# Tuning a minibinder against a DUF3630 family protein

The starting design is a 63-residue minibinder that rests three helices against its target, a DUF3630 family protein from Colwelliaceae. All structures and binding outcomes here are computed, not measured.

Target sequence: MTIAETLKISTVELVNQTSLQITFVKGWYQEDIPLLTSLVLSLLKDHYLIETIQGADREYTRFKWQGDYFMLNFECYSESCWIENETKANIPLLNLIKQYIETT

Starting design: NLLLFIEDGKIIIISPSGKIFIIPAQKINEIGQLEGEEAEELRELMREHPEEFKEFFREVRKQ

This is the structural model for those sequences.
Amino acid sequence: MTIAETLKISTVELVNQTSLQITFVKGWYQEDIPLLTSLVLSLLKDHYLIETIQGADREYTRFKWQGDYFMLNFECYSESCWIENETKANIPLLNLIKQYIETT
Amino acid sequence: NLLLFIEDGKIIIISPSGKIFIIPAQKINEIGQLEGEEAEELRELMREHPEEFKEFFREVRKQ
């Protein structure tokens, strides 16, 4: 096993201007979500973490960044991860988040 | 018998009860955010067979 096989973002794609889809190089499990959350949010300098909500199938972390509010979502069965505005609105900051993730 | 396969660019899921779910393969990363009654049925099926679905999706993503 190499370090490159651990927690690393593989792709990021903005879908319908409302959902920033994120994939990781390695498969992950529900217990990995706290570490994956840290990985993703560490790329967003000066974010403010508000709360984490754990449901049966999904886990959500609400955070504030650049004056707006977002949800970082994980669904463990399909290994889905996405960021959306708190109201699911189309806002330009999602594309900026995409750029920040892509430059690291 | 749960059946998971890809055919003609589509993810095909057949539940043990015979229910069929078809998802375009390019939407694999959107599966977790699907909404509606059919999506809830799919999530329940995935919850019942978590390792089979994870292995299948991991293989699809390798392509």

The binder's helix 1 lies against the target's strands, where the backbone of binder Gly32 hydrogen-bonds to target Arg58, Ser78 and Ser80. Helix 2 meets target Asp57 and Tyr77, and helix 3 brings positive side chains to target Tyr29 and Glu79. Both chains have an Arg58. Every substitution is in the binder, and the starting design is the first running best.

## Helix 1 and its neighbours

Q: Would the E30Q, F53V mutant outcompete the running best for the target?

A: Plausibly yes: it is predicted to bind better and becomes the running best. Binder Glu30 only grazes target Val15 and Gln21, whereas Gln30 packs against both, perhaps because a neutral amide sheds water more easily than a carboxylate. Position 53 in helix 3 hardly reaches target Tyr77 before or after, and binder Phe57 loses its contact with that ring. Neither substitution can be credited alone.

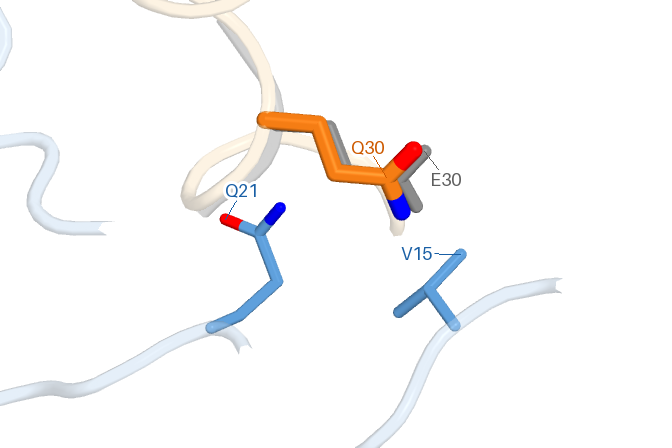
E30Q beside target Val15 and Gln21, with the old side chain gray, the new one orange and target residues blue. The close-ups each come from a single predicted structure, whose polar contacts are dashed; the text counts only contacts that most of the models share.

Q: Does Q33S damage binding to the target?

A: It does; predicted binding suffers. Binder Gln33 hydrogen-bonds to target Ser19 and Gln21 and packs on Trp82. The shorter serine keeps only the packing, and binder Glu35 loses its salt bridge to target Arg58. These missing polar links may explain the decline in this setting.

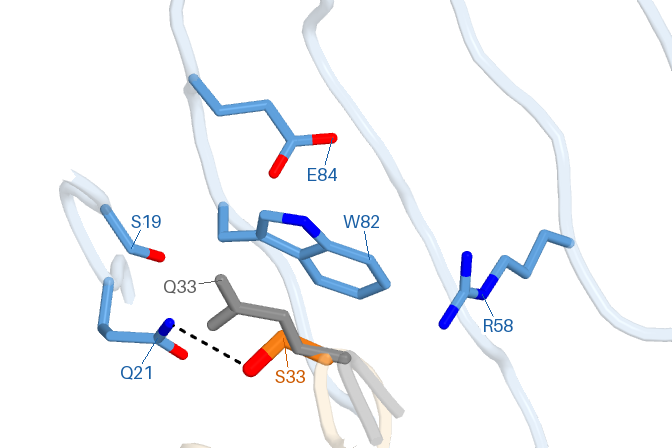
Q33S with target Ser19, Gln21 and Trp82.

Q: Is I31N with Q33I a neutral change for binding?

A: No, it is predicted to be highly detrimental, with no reliable bound arrangement. The pair makes binder Ile31, which packs on target Ser78, polar, and removes the amide that bonds to target Ser19 and Gln21. Either mismatch could be responsible.

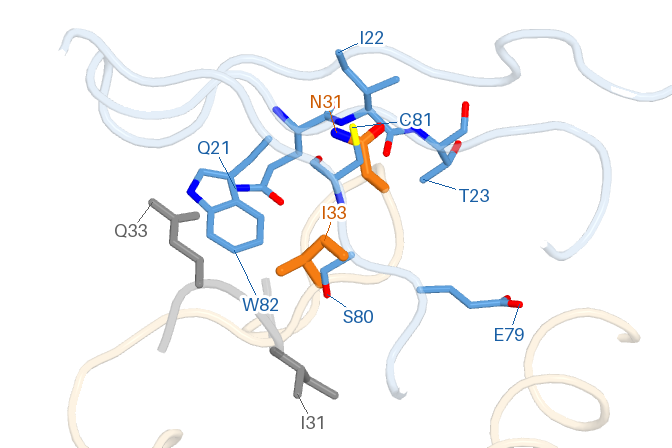
Q33I and I31N laid onto the earlier design's pose, near target Gln21, Thr23, Ser80 and Trp82.

Q: How should the I31M, R43Y mutant rank against the running best?

A: Below it in predicted binding. Met31 still packs on target Ser78. In helix 2, binder Arg43 lies against target Asp57, but Tyr43 only brushes target Arg58. Removing the like charge beside that arginine might seem helpful, yet the Asp57 contact goes too, as does binder Glu35's salt bridge.

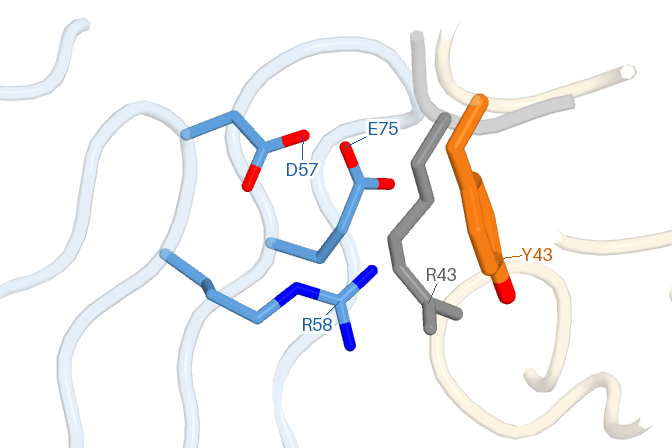
R43Y with target Asp57, Arg58 and Glu75.

## Helix 3 and helix 1

Q: Would the K54R mutant outcompete the running best?

A: Plausibly it would: predicted binding improves, and K54R is carried forward. Binder Lys54 bonds to the backbones of target Trp28 and Cys76, pairs with Glu79 and packs on Tyr29. Arg54 keeps only the Tyr29 contact, while binder Arg58 picks up the Trp28 bond. A flat guanidinium group can suit an aromatic neighbour, but the contacts do not clearly explain the gain.

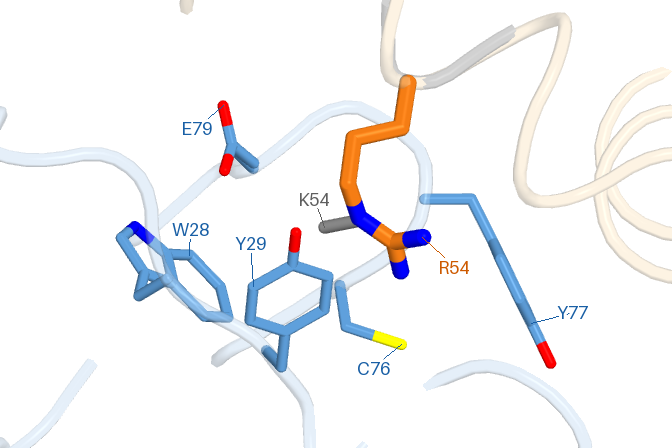
K54R among target Trp28, Tyr29, Cys76 and Glu79.

Q: Does Q30M with F57N damage binding?

A: It does; predicted binding suffers badly, and no convincing complex emerges. Binder Gln30 loses the amide that rests on target Gln21, and Phe57 loses the ring that packs on target Ser78. A small polar asparagine may leave a gap there, though the two effects cannot be separated.

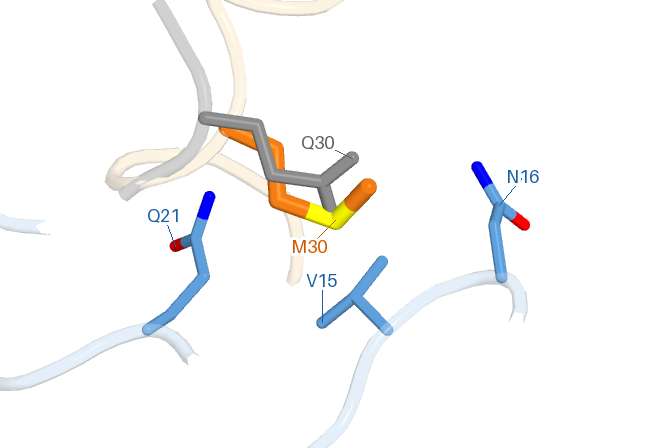
Q30M near target Val15, Asn16 and Gln21.

Q: Is G32I with R54Y a neutral change?

A: No, it is predicted to be severely detrimental, leaving the binder's placement uncertain. Binder Gly32 brings its backbone close to target Arg58, Ser78 and Ser80, where a branched side chain probably cannot fit. R54Y also removes the positive charge beside target Tyr29 and may contribute.

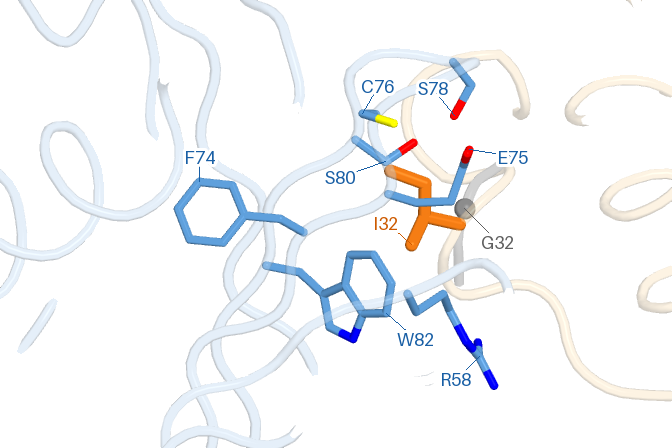
G32I laid onto the earlier design's pose, among target Arg58, Ser78, Ser80 and Trp82.

Q: Where should the N29D, L34F mutant rank?

A: Far below the running best, by prediction. Binder Asp29 keeps asparagine's contact with target Thr23 and adds Gln21. Phe34, in the loop after helix 1, makes a backbone bond to target Arg58, which Leu34 scarcely touches, while binder Arg43 stops packing there. The contacts do not account for so large a drop; burying a charge or accommodating the ring could be costly.

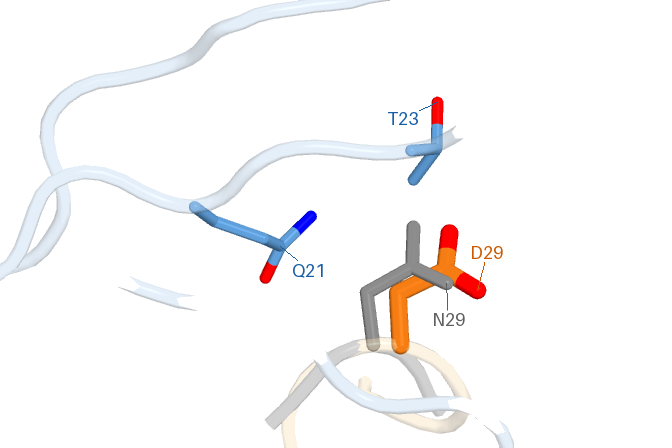
N29D with target Gln21 and Thr23.

Q: Would the G32F, R47M mutant outcompete the running best?

A: No, it is expected to lose heavily, and it finds no dependable pose. Phenylalanine adds bulk where binder Gly32 closely approaches the target. In helix 2, methionine removes the charge of binder Arg47, which pairs with target Asp57 and packs on Tyr77. Both are plausible liabilities.

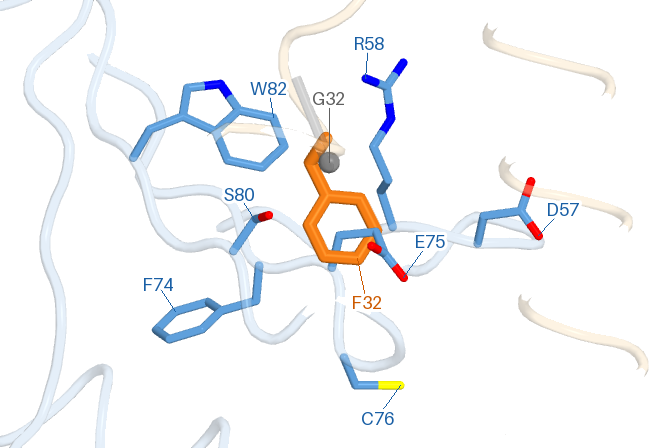
G32F laid onto the earlier design's pose, near target Arg58, Glu75, Ser80 and Trp82.

Q: Does I31F with G32N damage binding?

A: It does, greatly, in the prediction. Binder position 31 moves from target Ser78 to Tyr77. Asn32 contacts target Gln21 and Trp82 but loses glycine's backbone bonds, suggesting that helix 1 is displaced. Every Gly32 replacement fares badly, which points to a need for glycine, although each comes with a second substitution.

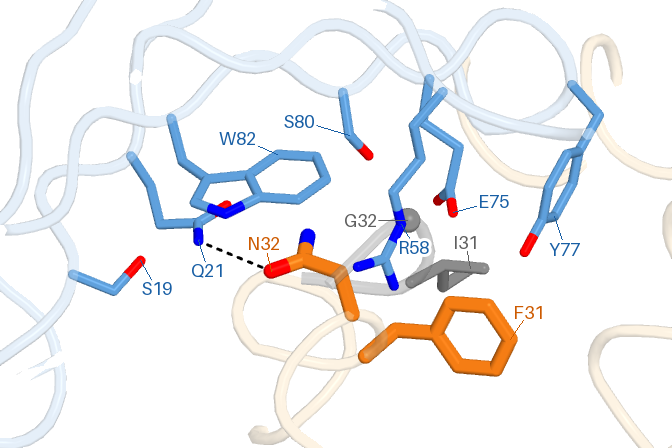
G32N and I31F with target Gln21, Tyr77, Ser80 and Trp82.

## Helix 2 and the surrounding contacts

Q: Is R43Y with R47K a neutral change?

A: No, it is predicted to be detrimental. Binder Tyr43 hydrogen-bonds to target Arg58 but gives up arginine's contact with Asp57. Lys47 stays on target Tyr77 without the Asp57 salt bridge. Neither position now engages that aspartate, which may matter, and binder Gly32 loses its bond to target Ser78.

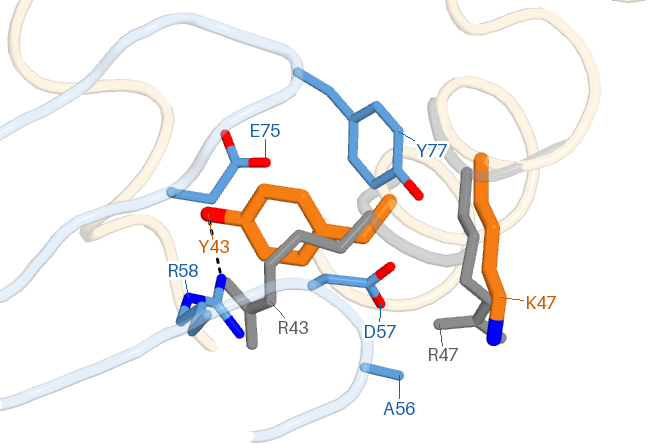
R43Y and R47K near target Asp57, Arg58 and Tyr77.

Q: How should the L34M mutant rank against the running best?

A: About level in predicted binding, so Leu34 stays. Both leucine and methionine make only glancing contact with target Arg58. Exchanging similarly sized nonpolar side chains at this peripheral site appears to matter little.

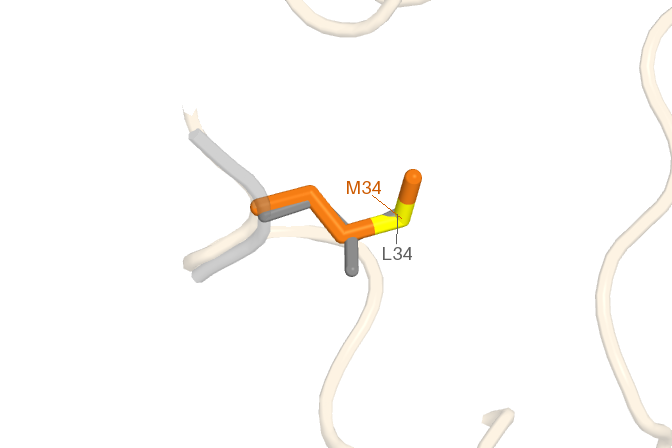
L34M, with no target residue close enough to be drawn.

Q: Would the M46I mutant outcompete the running best?

A: No, it is predicted to lose by a wide margin. Like methionine, binder Ile46 packs on target Tyr77. However, binder Arg43 comes away from target Asp57 and Arg58, and binder Glu35 trades its salt bridge with target Arg58 for one with Lys88. Isoleucine branches near the backbone and may seat helix 2 less well than flexible methionine.

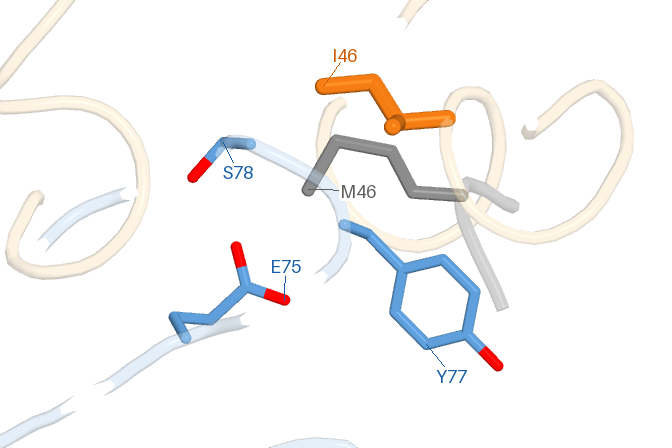
M46I with target Glu75, Tyr77 and Ser78.

Q: Does L34F with R58F damage binding?

A: It does; predicted binding falls sharply. Binder Arg58 in helix 3 pairs with target Glu79, hydrogen-bonds to Tyr29 and the Trp28 backbone, and packs on Gly27. Phenylalanine cannot supply those polar interactions and makes no lasting contact. That is a likely cause, but Phe34, again backbone-bonded to target Arg58, appears in both this and an earlier poor mutant.

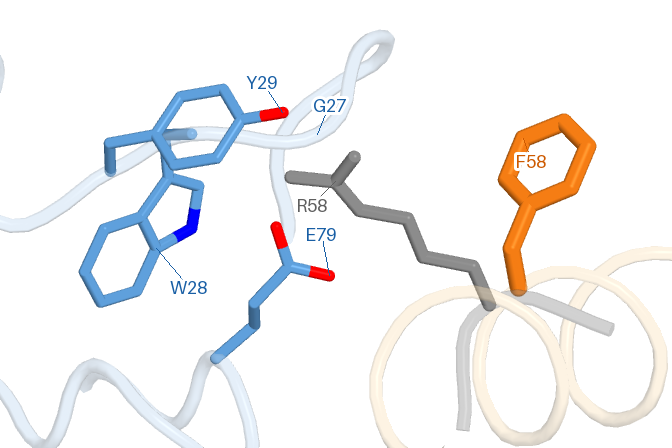
R58F beside target Gly27, Trp28, Tyr29 and Glu79.

Q: Is R47I a neutral change?

A: No, it is predicted to be strongly detrimental. Binder Ile47 still packs on target Tyr77 but cannot pair with Asp57. Binder Arg43 and Glu35 also lose their contacts with this patch, suggesting that a short, branched, uncharged side chain unsettles the neighbourhood.

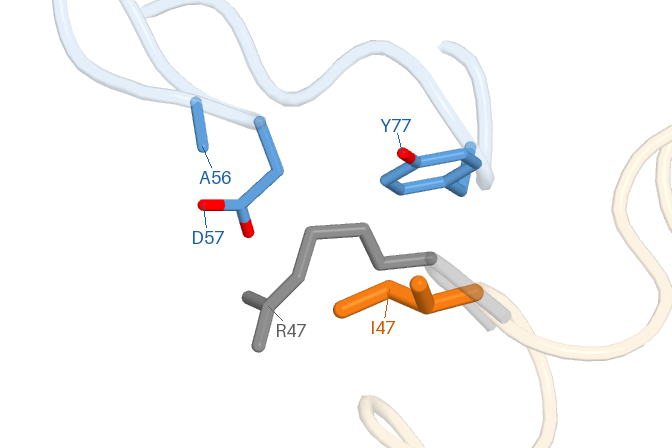
R47I near target Ala56, Asp57 and Tyr77.

Q: Where should the R47K mutant rank?

A: Roughly level with the running best in predicted binding, so Arg47 remains. Lysine keeps the target Tyr77 contact and also loses the Asp57 salt bridge. The bridge itself therefore seems dispensable, provided the side chain stays long and positive. This result also points to R43Y as the liability in the earlier R43Y, R47K pair.

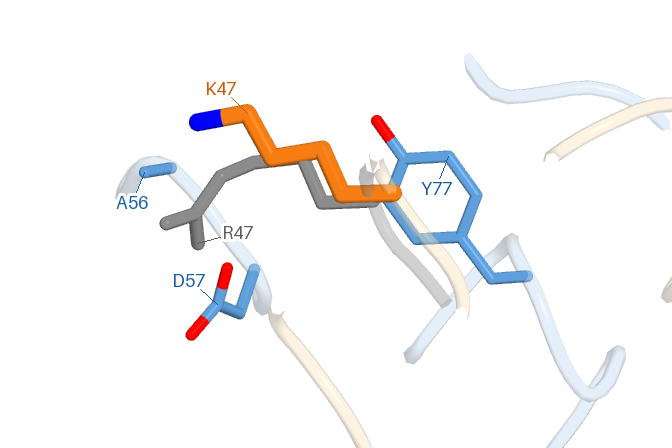
R47K near target Ala56, Asp57 and Tyr77.

## Around helix 1 and the target's strands

Q: Would the Q33S, E40Q mutant outcompete the running best?

A: Plausibly yes: it is predicted to bind better, and both substitutions are kept. Binder Ser33 gives up glutamine's bond to target Ser19 but retains the Gln21 bond and Trp82 packing. Binder Gln30 regains target Val15, and Met46 reaches target Ser78. Position 40 in helix 2 has no steady target contact either way. Since Q33S alone was unfavorable earlier, the loss of Glu40's charge or the presence of Arg54 may change its effect.

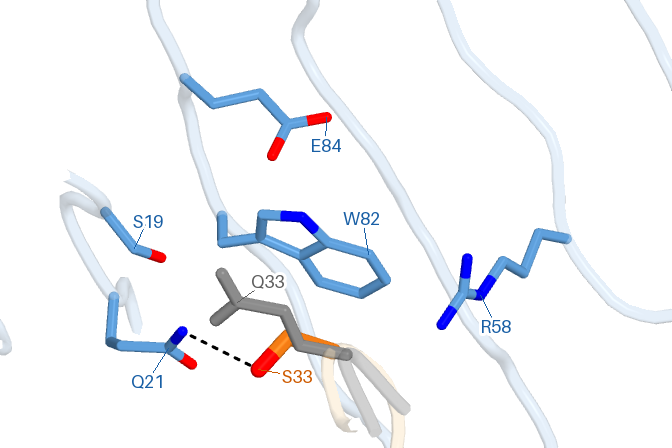
Q33S with target Ser19, Gln21 and Trp82.

Q: Does I28W with Q30L damage binding?

A: It does; predicted binding is much weaker. Binder Ile28 lightly touches target Ser80, whereas tryptophan makes no stable contact. Leu30 packs on target Val15 and Gln21 as glutamine does, but binder Gly32 loses its bond to target Ser78. Either substitution might shift helix 1.

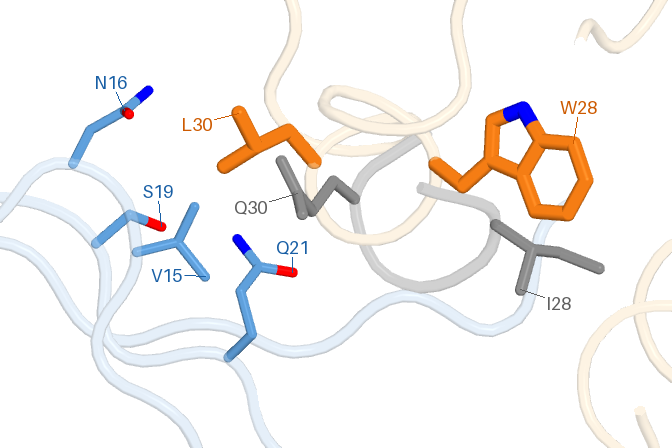
Q30L and I28W with target Val15, Asn16, Ser19 and Gln21.

## What this target wants

The best design carries E30Q, Q33S, E40Q, F53V and K54R. It is predicted to bind far better than the start, with a confidently modelled interface.

Best design: NLLLFIEDGKIIIISPSGKIFIIPAQKINQIGSLEGEEAQELRELMREHPEEVREFFREVRKQ

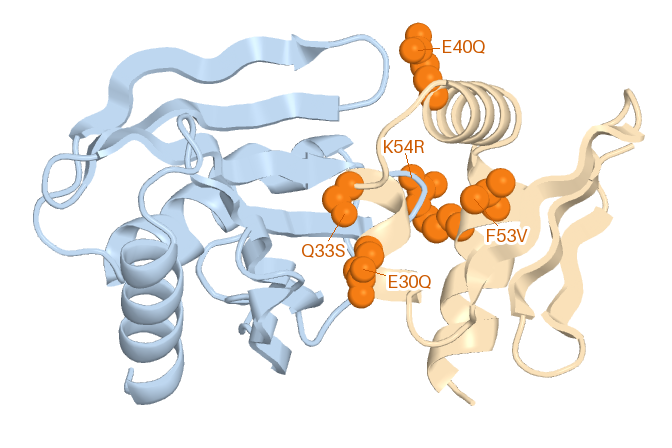
The final complex, with the target pale blue, the binder pale orange and side chains that differ from the start as orange spheres.

In helix 1, the predictions favor Gly32 for its backbone bonds to target Arg58, Ser78 and Ser80, with Ile31 packing alongside. They favor neutral polar residues at binder positions 29, 30 and 33, facing target Thr23, Val15, Gln21 and Trp82, with serine at 33 depending on context.

In helix 2, they favor flexible Met46 against target Tyr77, arginine or lysine at 47, and Arg43 beside target Asp57. In helix 3, they favor Arg54 on target Tyr29 and retain Phe57 on target Ser78, with binder Arg58 and Arg61 pairing with target Glu79.

They disfavor isoleucine at binder positions 46 and 47. On the less direct evidence of paired substitutions, they also disfavor any side chain at 32 and aromatic replacements at 34, 43 and 58.